Reshaping a nanobody against a Variovorax integrase

The surface this nanobody covers is a patch where two helices meet a pair of loops. It belongs to an integrase from an unclassified Variovorax, and the sequence here may be just one domain of that protein. One helix presents two positive side chains beside a small hydrophobic one, while the other leads into a loop with exposed backbone.

The target: MDTLQARGNAPQAHDSVAVWFEPLLSERLSQAGFGTLKQLVRRINDAGMTWWYPVRGIGVRRAERVVQWLHEQQESTGMEVNLQSPRAQGRRHAP

The starting nanobody: EVQLVESGGGVVQPGGSLRLSCVASRIIVSLRWMAWYRQTPGNQRDWLATIYDNGKTAYADSVKGRFTVSRDNAKNTVYLQMNSLRPEDTALYYCRDLDNNYWGQGTLVTVSS

Structure prediction before any mutation:
């Protein structure tokens, strides 16, 4: 029953990250305060390119895949990801 | 009991305009991520627009430039202004609180010549 309706099981804003991401990643996202897809999108949109820095063990490539996946889910979640936040500019140059 | 009540639907000619309203009870719309969806018979509900708690908005490509989501916080109401309506916009339109699974009952929009 539900083979085609598995698409009706599409990601929703209030879903836990544990439903959609592999267990280790979802645990790390939750520990950083991003336990739902909404909380994750809010963090991404507020922090921009550095959003993933507090997430232990995540690298830039996995962070990019997270953003890409969320972008692809915009129609089901109703949430837009936006990496162009100007407030994400706190980088330091090494001497 | 949380309720979302849509209104403002009706019959309109192509090129016309309508404004839909969604009045909420027992939630504060300005603290939520509120969205509009629509549904035609036999299809899934399609996302159209979202207004975030900070007032920013997002739109599906199919309605960008034609539809505008807004809210009136004093009336606890979310609006969808629909301009340049087309026959393919004919659908049942729903309001939704994205923080949970609350939906309105829907309001019917028919665009026909």

Residues are numbered sequentially along each chain, with no antibody numbering scheme. All structures and binding effects here are calculated, and only experiments could confirm them.

On the target, the helices supply Lys38, Val41, Arg42 and Gln74 through Thr77, and the loops supply Gln12 through His14 and Gly78 through Glu80. The nanobody starts with Trp33 of CDR1 against Lys38, Val41, Arg42 and Met79, and framework Trp47 against Gln74, Glu75 and Gly78. In CDR2, Thr50 and Tyr52 hydrogen bond to the backbone of Gly78 and Glu80 respectively, Asp53 pairs with Arg42, and Ala58 rests on Glu80. In CDR3, Arg96 hydrogen bonds to Gln12, Leu98 lies on Gly78, and Asp99 pairs with Lys38.

Each candidate is made from the working design, the best so far, and compared with it. Changes always refer to nanobody residues.

1. Asp53Thr gives a far poorer predicted binder. The CDR2 aspartate forms a salt bridge with the target's Arg42, and with threonine there the nanobody has no reliable placement. Threonine can hydrogen bond but has no charge to offer an arginine, which probably accounts for the loss.

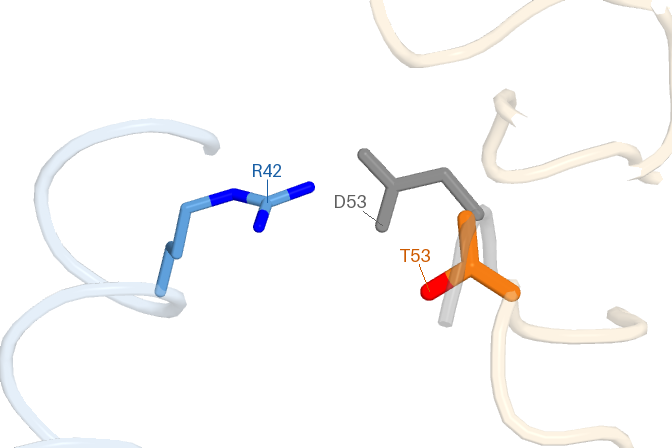
Asp53Thr beside the target's Arg42, with the old side chain in gray, the new one in orange and target residues in blue. The close-ups each come from a single predicted structure, whose polar contacts are dashed; the text follows the consensus of the predictions, so the two can differ.

2. Trp33Gln + Asn101Gln is strongly disfavored by the calculation. Trp33 spreads its rings across the target's Lys38, Val41, Arg42 and Met79, whereas Asn101 in CDR3 only grazes His14. The candidate finds no convincing position on the target. Trading a broad aromatic face for a slim polar chain is the likelier cause, though the two changes are not separated here.

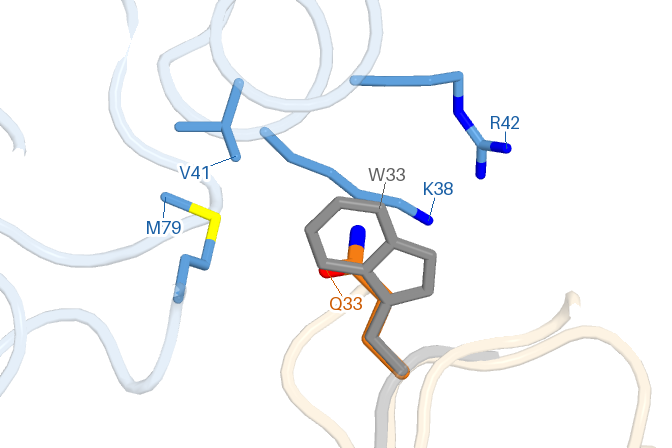
Trp33Gln laid onto the earlier design's pose, with the target's Lys38, Val41, Arg42 and Met79.

3. Asp53Lys + Tyr59Phe is expected to hurt badly. No dependable complex emerges. Tyr59 in CDR2 has no lasting contact with the target, so suspicion falls on the lysine, which removes the salt bridge to the target's Arg42 and brings a positive charge to an already positive helix.

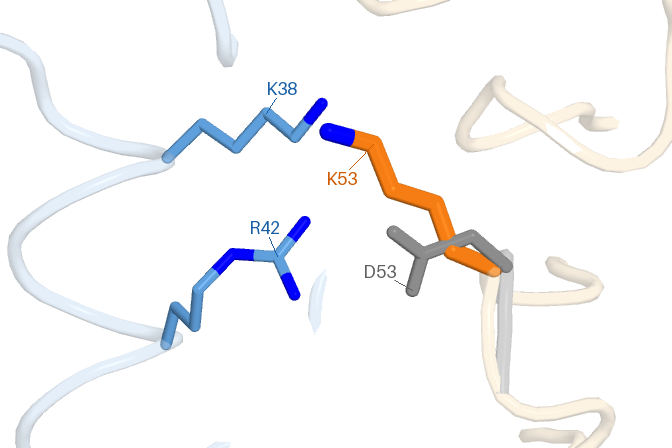
Asp53Lys laid onto the earlier design's pose, near the target's Lys38 and Arg42.

4. Asn100Lys leaves predicted binding about where it was. Old and new side chains alike just brush the target's His14 from CDR3. The nanobody does shift, so that its Tyr37 hydrogen bonds to the backbone of the target's Glu75 and the backbone of its Trp47 bonds to the same residue. Its Asp46 also comes close to that glutamate, and the like charges may offset the new bonds. The starting sequence remains the working design.

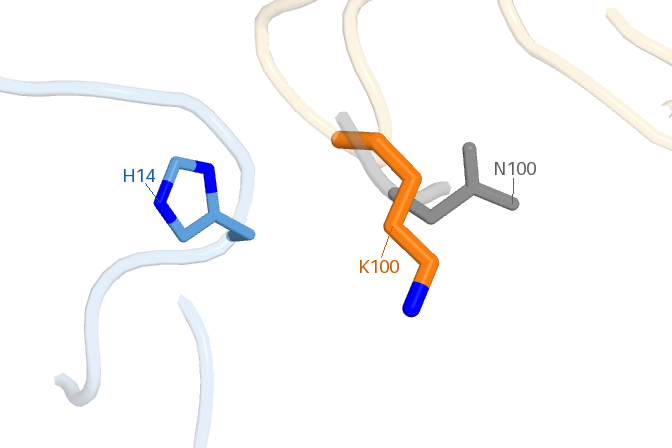
Asn100Lys next to the target's His14.

5. Asn101Ala makes a better predicted binder. Alanine has only the same marginal contact with the target's His14 that asparagine had, but nearby Leu98 now also lies against the target's Ala13. A smaller side chain may let CDR3 settle more closely on this loop, so the benefit looks indirect. Ala101 joins the working design.

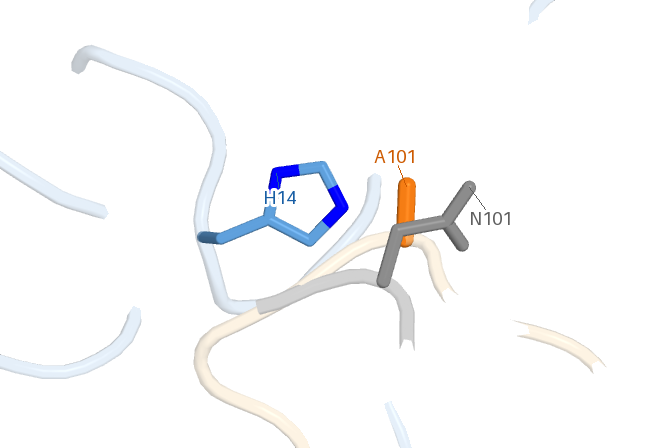
Asn101Ala next to the target's His14.

6. Tyr52Val + Thr57Ile is neutral in the calculation. Tyr52 gives up its hydrogen bond to the backbone of the target's Glu80, Thr57 gives up a faint touch on the same residue, and neither replacement keeps steady contact. This suggests that the tyrosine's bond is dispensable, although one change could be masking the other. Neither is kept.

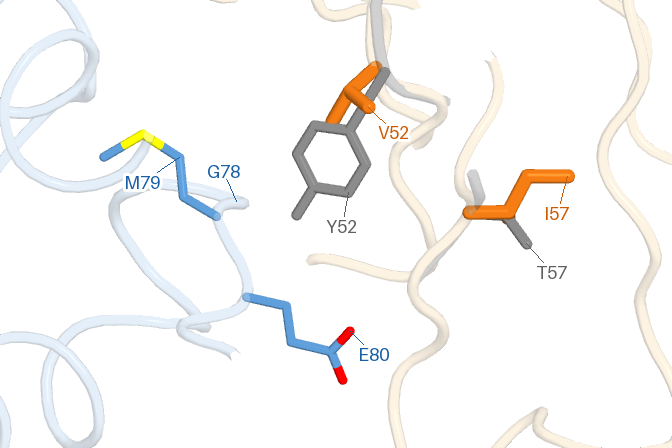
Tyr52Val + Thr57Ile alongside the target's Gly78, Met79 and Glu80.

7. Asp99Ser is expected to hurt a great deal. The CDR3 aspartate lies against the target's Lys38 and forms a salt bridge with it. With serine, the nanobody sits in a different pose, where position 99 merely skims the target's Leu83, Gln84 and Ser85. The charge pair seems to help decide where the whole binder lands.

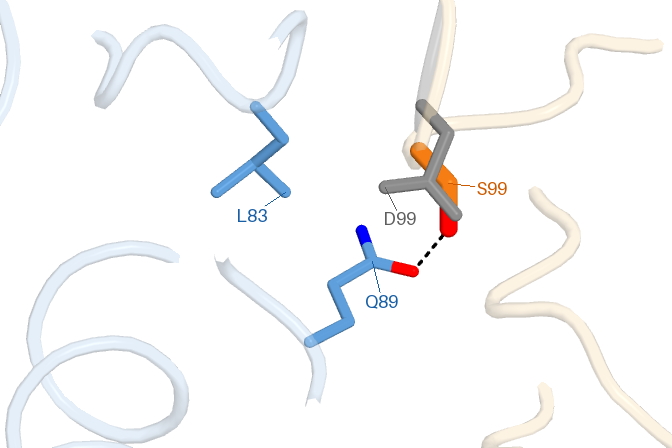
Asp99Ser with the old binder laid onto the new pose, near the target's Leu83 and Gln89.

8. Thr57Ser + Asp99Ser is a poorer predicted binder. The pose again differs from that of the working design. Position 57 loses its light contact with the target's Glu80, and Ser99 uses its backbone to hydrogen bond to Gln84, leaving the Lys38 salt bridge behind. The drop is smaller than with Asp99Ser alone, but the contacts do not show why Ser57 would soften it.

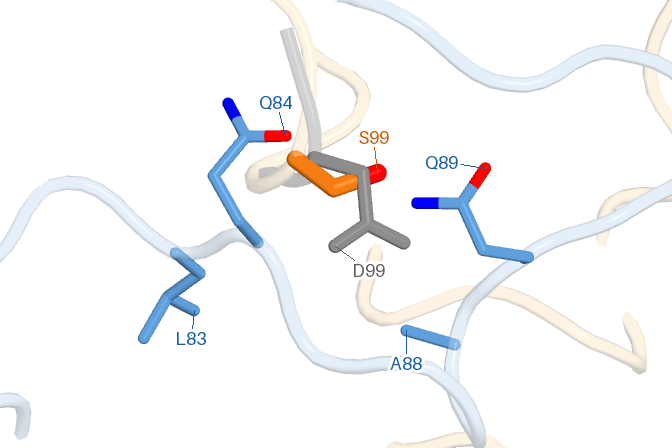
Asp99Ser with the old binder laid onto the new pose, among the target's Leu83, Gln84, Ala88 and Gln89.

9. Leu98Trp is heavily disfavored by the calculation. Leucine fits against the target's Ala13 and Gly78, small residues that allow a close approach. With tryptophan, the model cannot place the nanobody with any certainty. The double ring may simply be too large for the space between these loops.

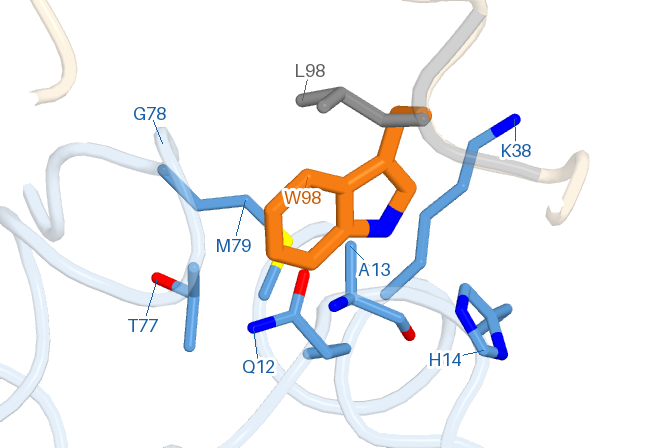
Leu98Trp laid onto the earlier design's pose, with the target's Gln12, Ala13, His14, Lys38, Thr77, Gly78 and Met79.

10. Asn100Asp makes no real difference to predicted binding. Aspartate stays at the fringe of the target's His14, as asparagine does. Since neither a positive nor a negative charge matters much here, position 100 appears to lie outside the core of the interface. The working design keeps its asparagine.

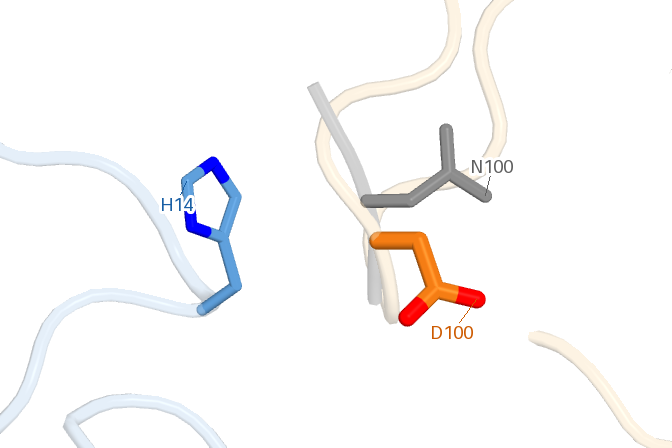
Asn100Asp next to the target's His14.

11. Asp53Asn is expected to hurt. Asparagine has nearly the shape of aspartate without the charge, and it holds no steady contact in place of the salt bridge to the target's Arg42. Across the interface, Ala101 moves onto the target's His14 while Leu98 leaves Ala13. The penalty is milder than for threonine, but such a close mimic falling short points to the charge itself.

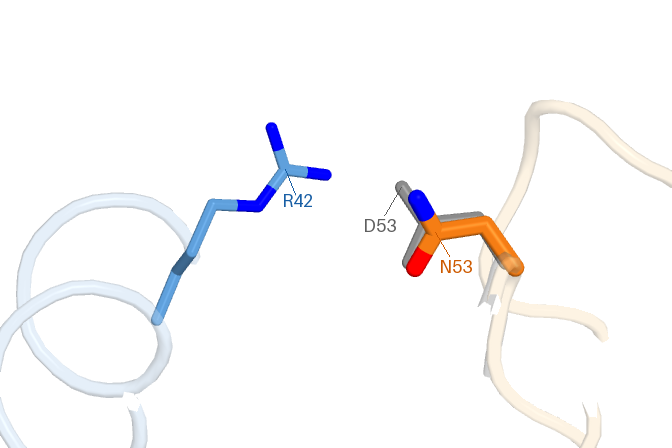
Asp53Asn beside the target's Arg42.

12. Leu98His yields a much poorer predicted binder. Histidine still lies against the target's Ala13 and Gly78, and it even adds a hydrogen bond to the backbone of Thr77, so the contacts alone do not explain the result. Burying a polar ring may cost more than that bond repays. Taken with tryptophan, it suggests a spot suited to a flexible aliphatic side chain of modest size.

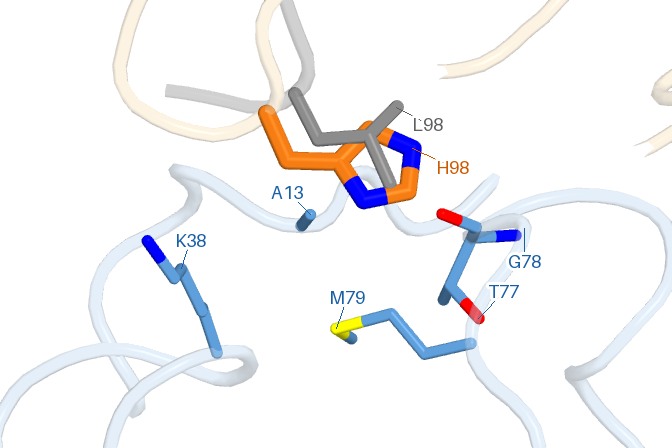
Leu98His among the target's Ala13, Lys38, Thr77, Gly78 and Met79.

13. Ala58Gly + Asn100Thr is favored by the calculation. Removing the methyl group at position 58 in CDR2 reduces snug contact with the target's Glu80 to a light touch, and Thr100 is as peripheral to His14 as asparagine was. Nothing in these contacts accounts for the gain, and neither change can be credited alone. Both enter the working design, alongside Ala101.

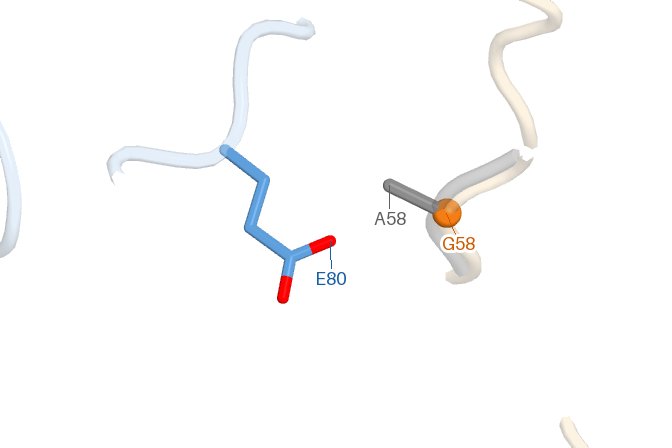
Ala58Gly beside the target's Glu80.

14. Asp99Asn is expected to hurt severely. The salt bridge to the target's Lys38 is gone, and the nanobody adopts another pose, with Asn99 only glancing off Leu83 and Gln84. As at position 53, keeping the shape of an aspartate does not seem to make up for losing its charge.

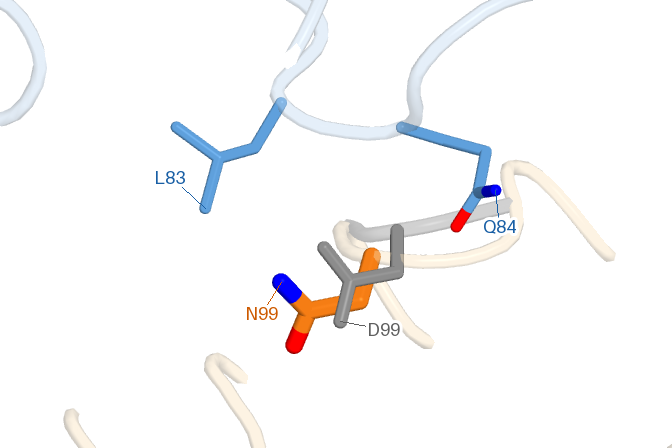
Asp99Asn with the old binder laid onto the new pose, near the target's Leu83 and Gln84.

15. Gly58Ser is expected to help. Where glycine hardly reaches the target's Glu80, serine sits against it and forms a hydrogen bond. It restores the close contact that alanine had and adds a hydroxyl, a natural partner for a glutamate, which plausibly explains the gain. The working design now carries Ser58, Thr100 and Ala101.

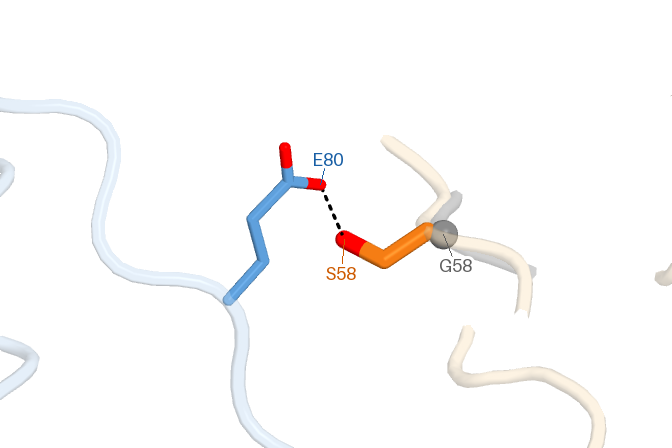
Gly58Ser beside the target's Glu80.

16. Asp53Leu + Thr100Ser is a far poorer predicted binder. The calculation settles on no trustworthy arrangement. Thr100 has only slight contact with the target's His14, and that position has tolerated varied side chains. The likelier culprit is leucine, which offers the target's Arg42 a hydrocarbon in place of a carboxylate.

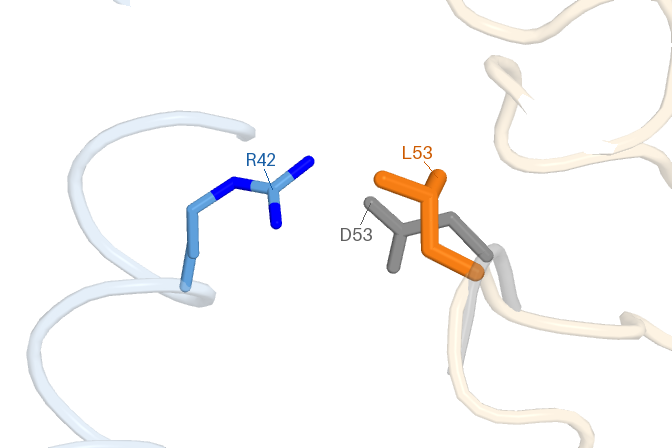
Asp53Leu laid onto the earlier design's pose, beside the target's Arg42.

17. Thr50Asn is sharply disfavored by the calculation. The CDR2 threonine hydrogen bonds to the backbone of the target's Gly78, and with asparagine the complex can no longer be modelled with confidence. An amide can hydrogen bond too, but it reaches farther and points differently. A backbone partner has little freedom to adjust, so exact geometry probably matters here.

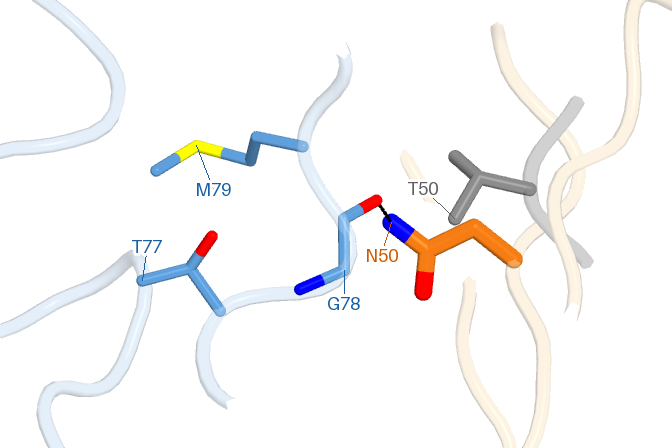
Thr50Asn with the target's Thr77, Gly78 and Met79.

18. Asp99Lys + Ala101Ser is expected to do major harm. The nanobody takes a different pose, without its salt bridge to the target's Lys38. Lys99 instead pairs with the target's Glu64 and bonds through its backbone to Gln84, while Ser101 lies against Gln84, away from the His14 that alanine brushed. The charge reversal is the probable driver, since every replacement of Asp99 has come with a different pose, though the serine's share is unknown.

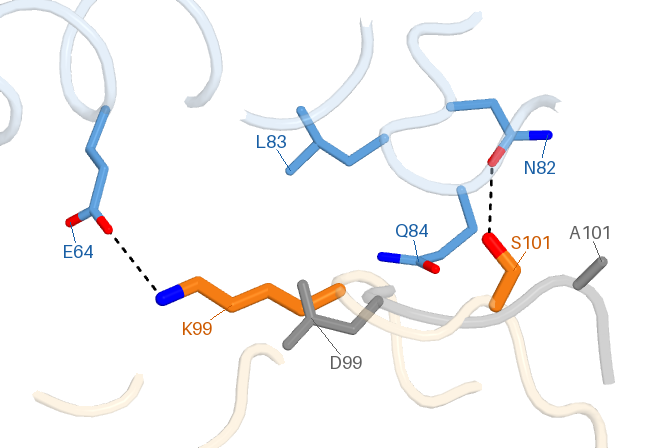
Asp99Lys + Ala101Ser with the old binder laid onto the new pose, near the target's Glu64, Asn82, Leu83 and Gln84.

19. Trp33Phe produces a poorer predicted binder. Phenylalanine keeps contact with the target's Lys38, Arg42 and Met79 but no longer reaches Val41. The nanobody's Arg96 also loses a hydrogen bond that it makes to the target's His14 in the working design. A single ring seems to do only part of the job, with the larger indole needed to span the patch.

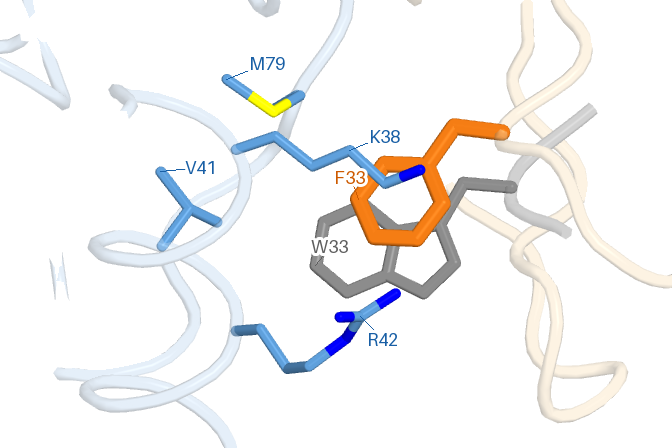
Trp33Phe against the target's Lys38, Val41, Arg42 and Met79.

The best design overall is candidate 15, which differs from the start by Ala58Ser + Asn100Thr + Asn101Ala. It is a far better predicted binder than the starting nanobody, and its interface is modelled with confidence.

The final sequence: EVQLVESGGGVVQPGGSLRLSCVASRIIVSLRWMAWYRQTPGNQRDWLATIYDNGKTSYADSVKGRFTVSRDNAKNTVYLQMNSLRPEDTALYYCRDLDTAYWGQGTLVTVSS

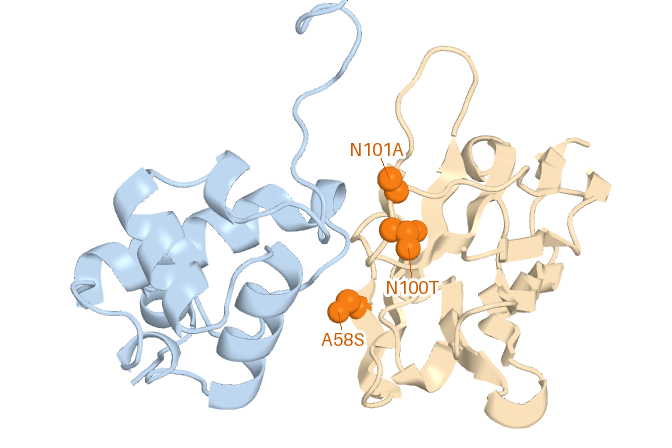
The whole final complex, with the target in pale blue, the nanobody in pale orange and the side chains that differ from the start as orange spheres.

For this target, the predictions favor a binder that meets the positive helix with negative charges, Asp53 for the target's Arg42 and Asp99 for its Lys38, and covers the neighboring Val41 and Met79 with the full ring system of Trp33. Along the target's Gly78 to Glu80 loop, they favor short hydroxyl side chains, with Thr50 bonding to the backbone and Ser58 to Glu80. Between the target's Ala13 and Gly78, they favor the aliphatic Leu98. The nanobody's Trp47 and Arg96 also sit in the interface, but neither was varied.

The edges leave more freedom. Position 100 accepts varied polar side chains, a small alanine is preferred over asparagine at 101, and positions 52 and 57 tolerate a joint change. The predictions argue against neutralizing or reversing either aspartate, shrinking Trp33, putting an amide at 50 or placing a ring at 98, even one that brings an extra hydrogen bond.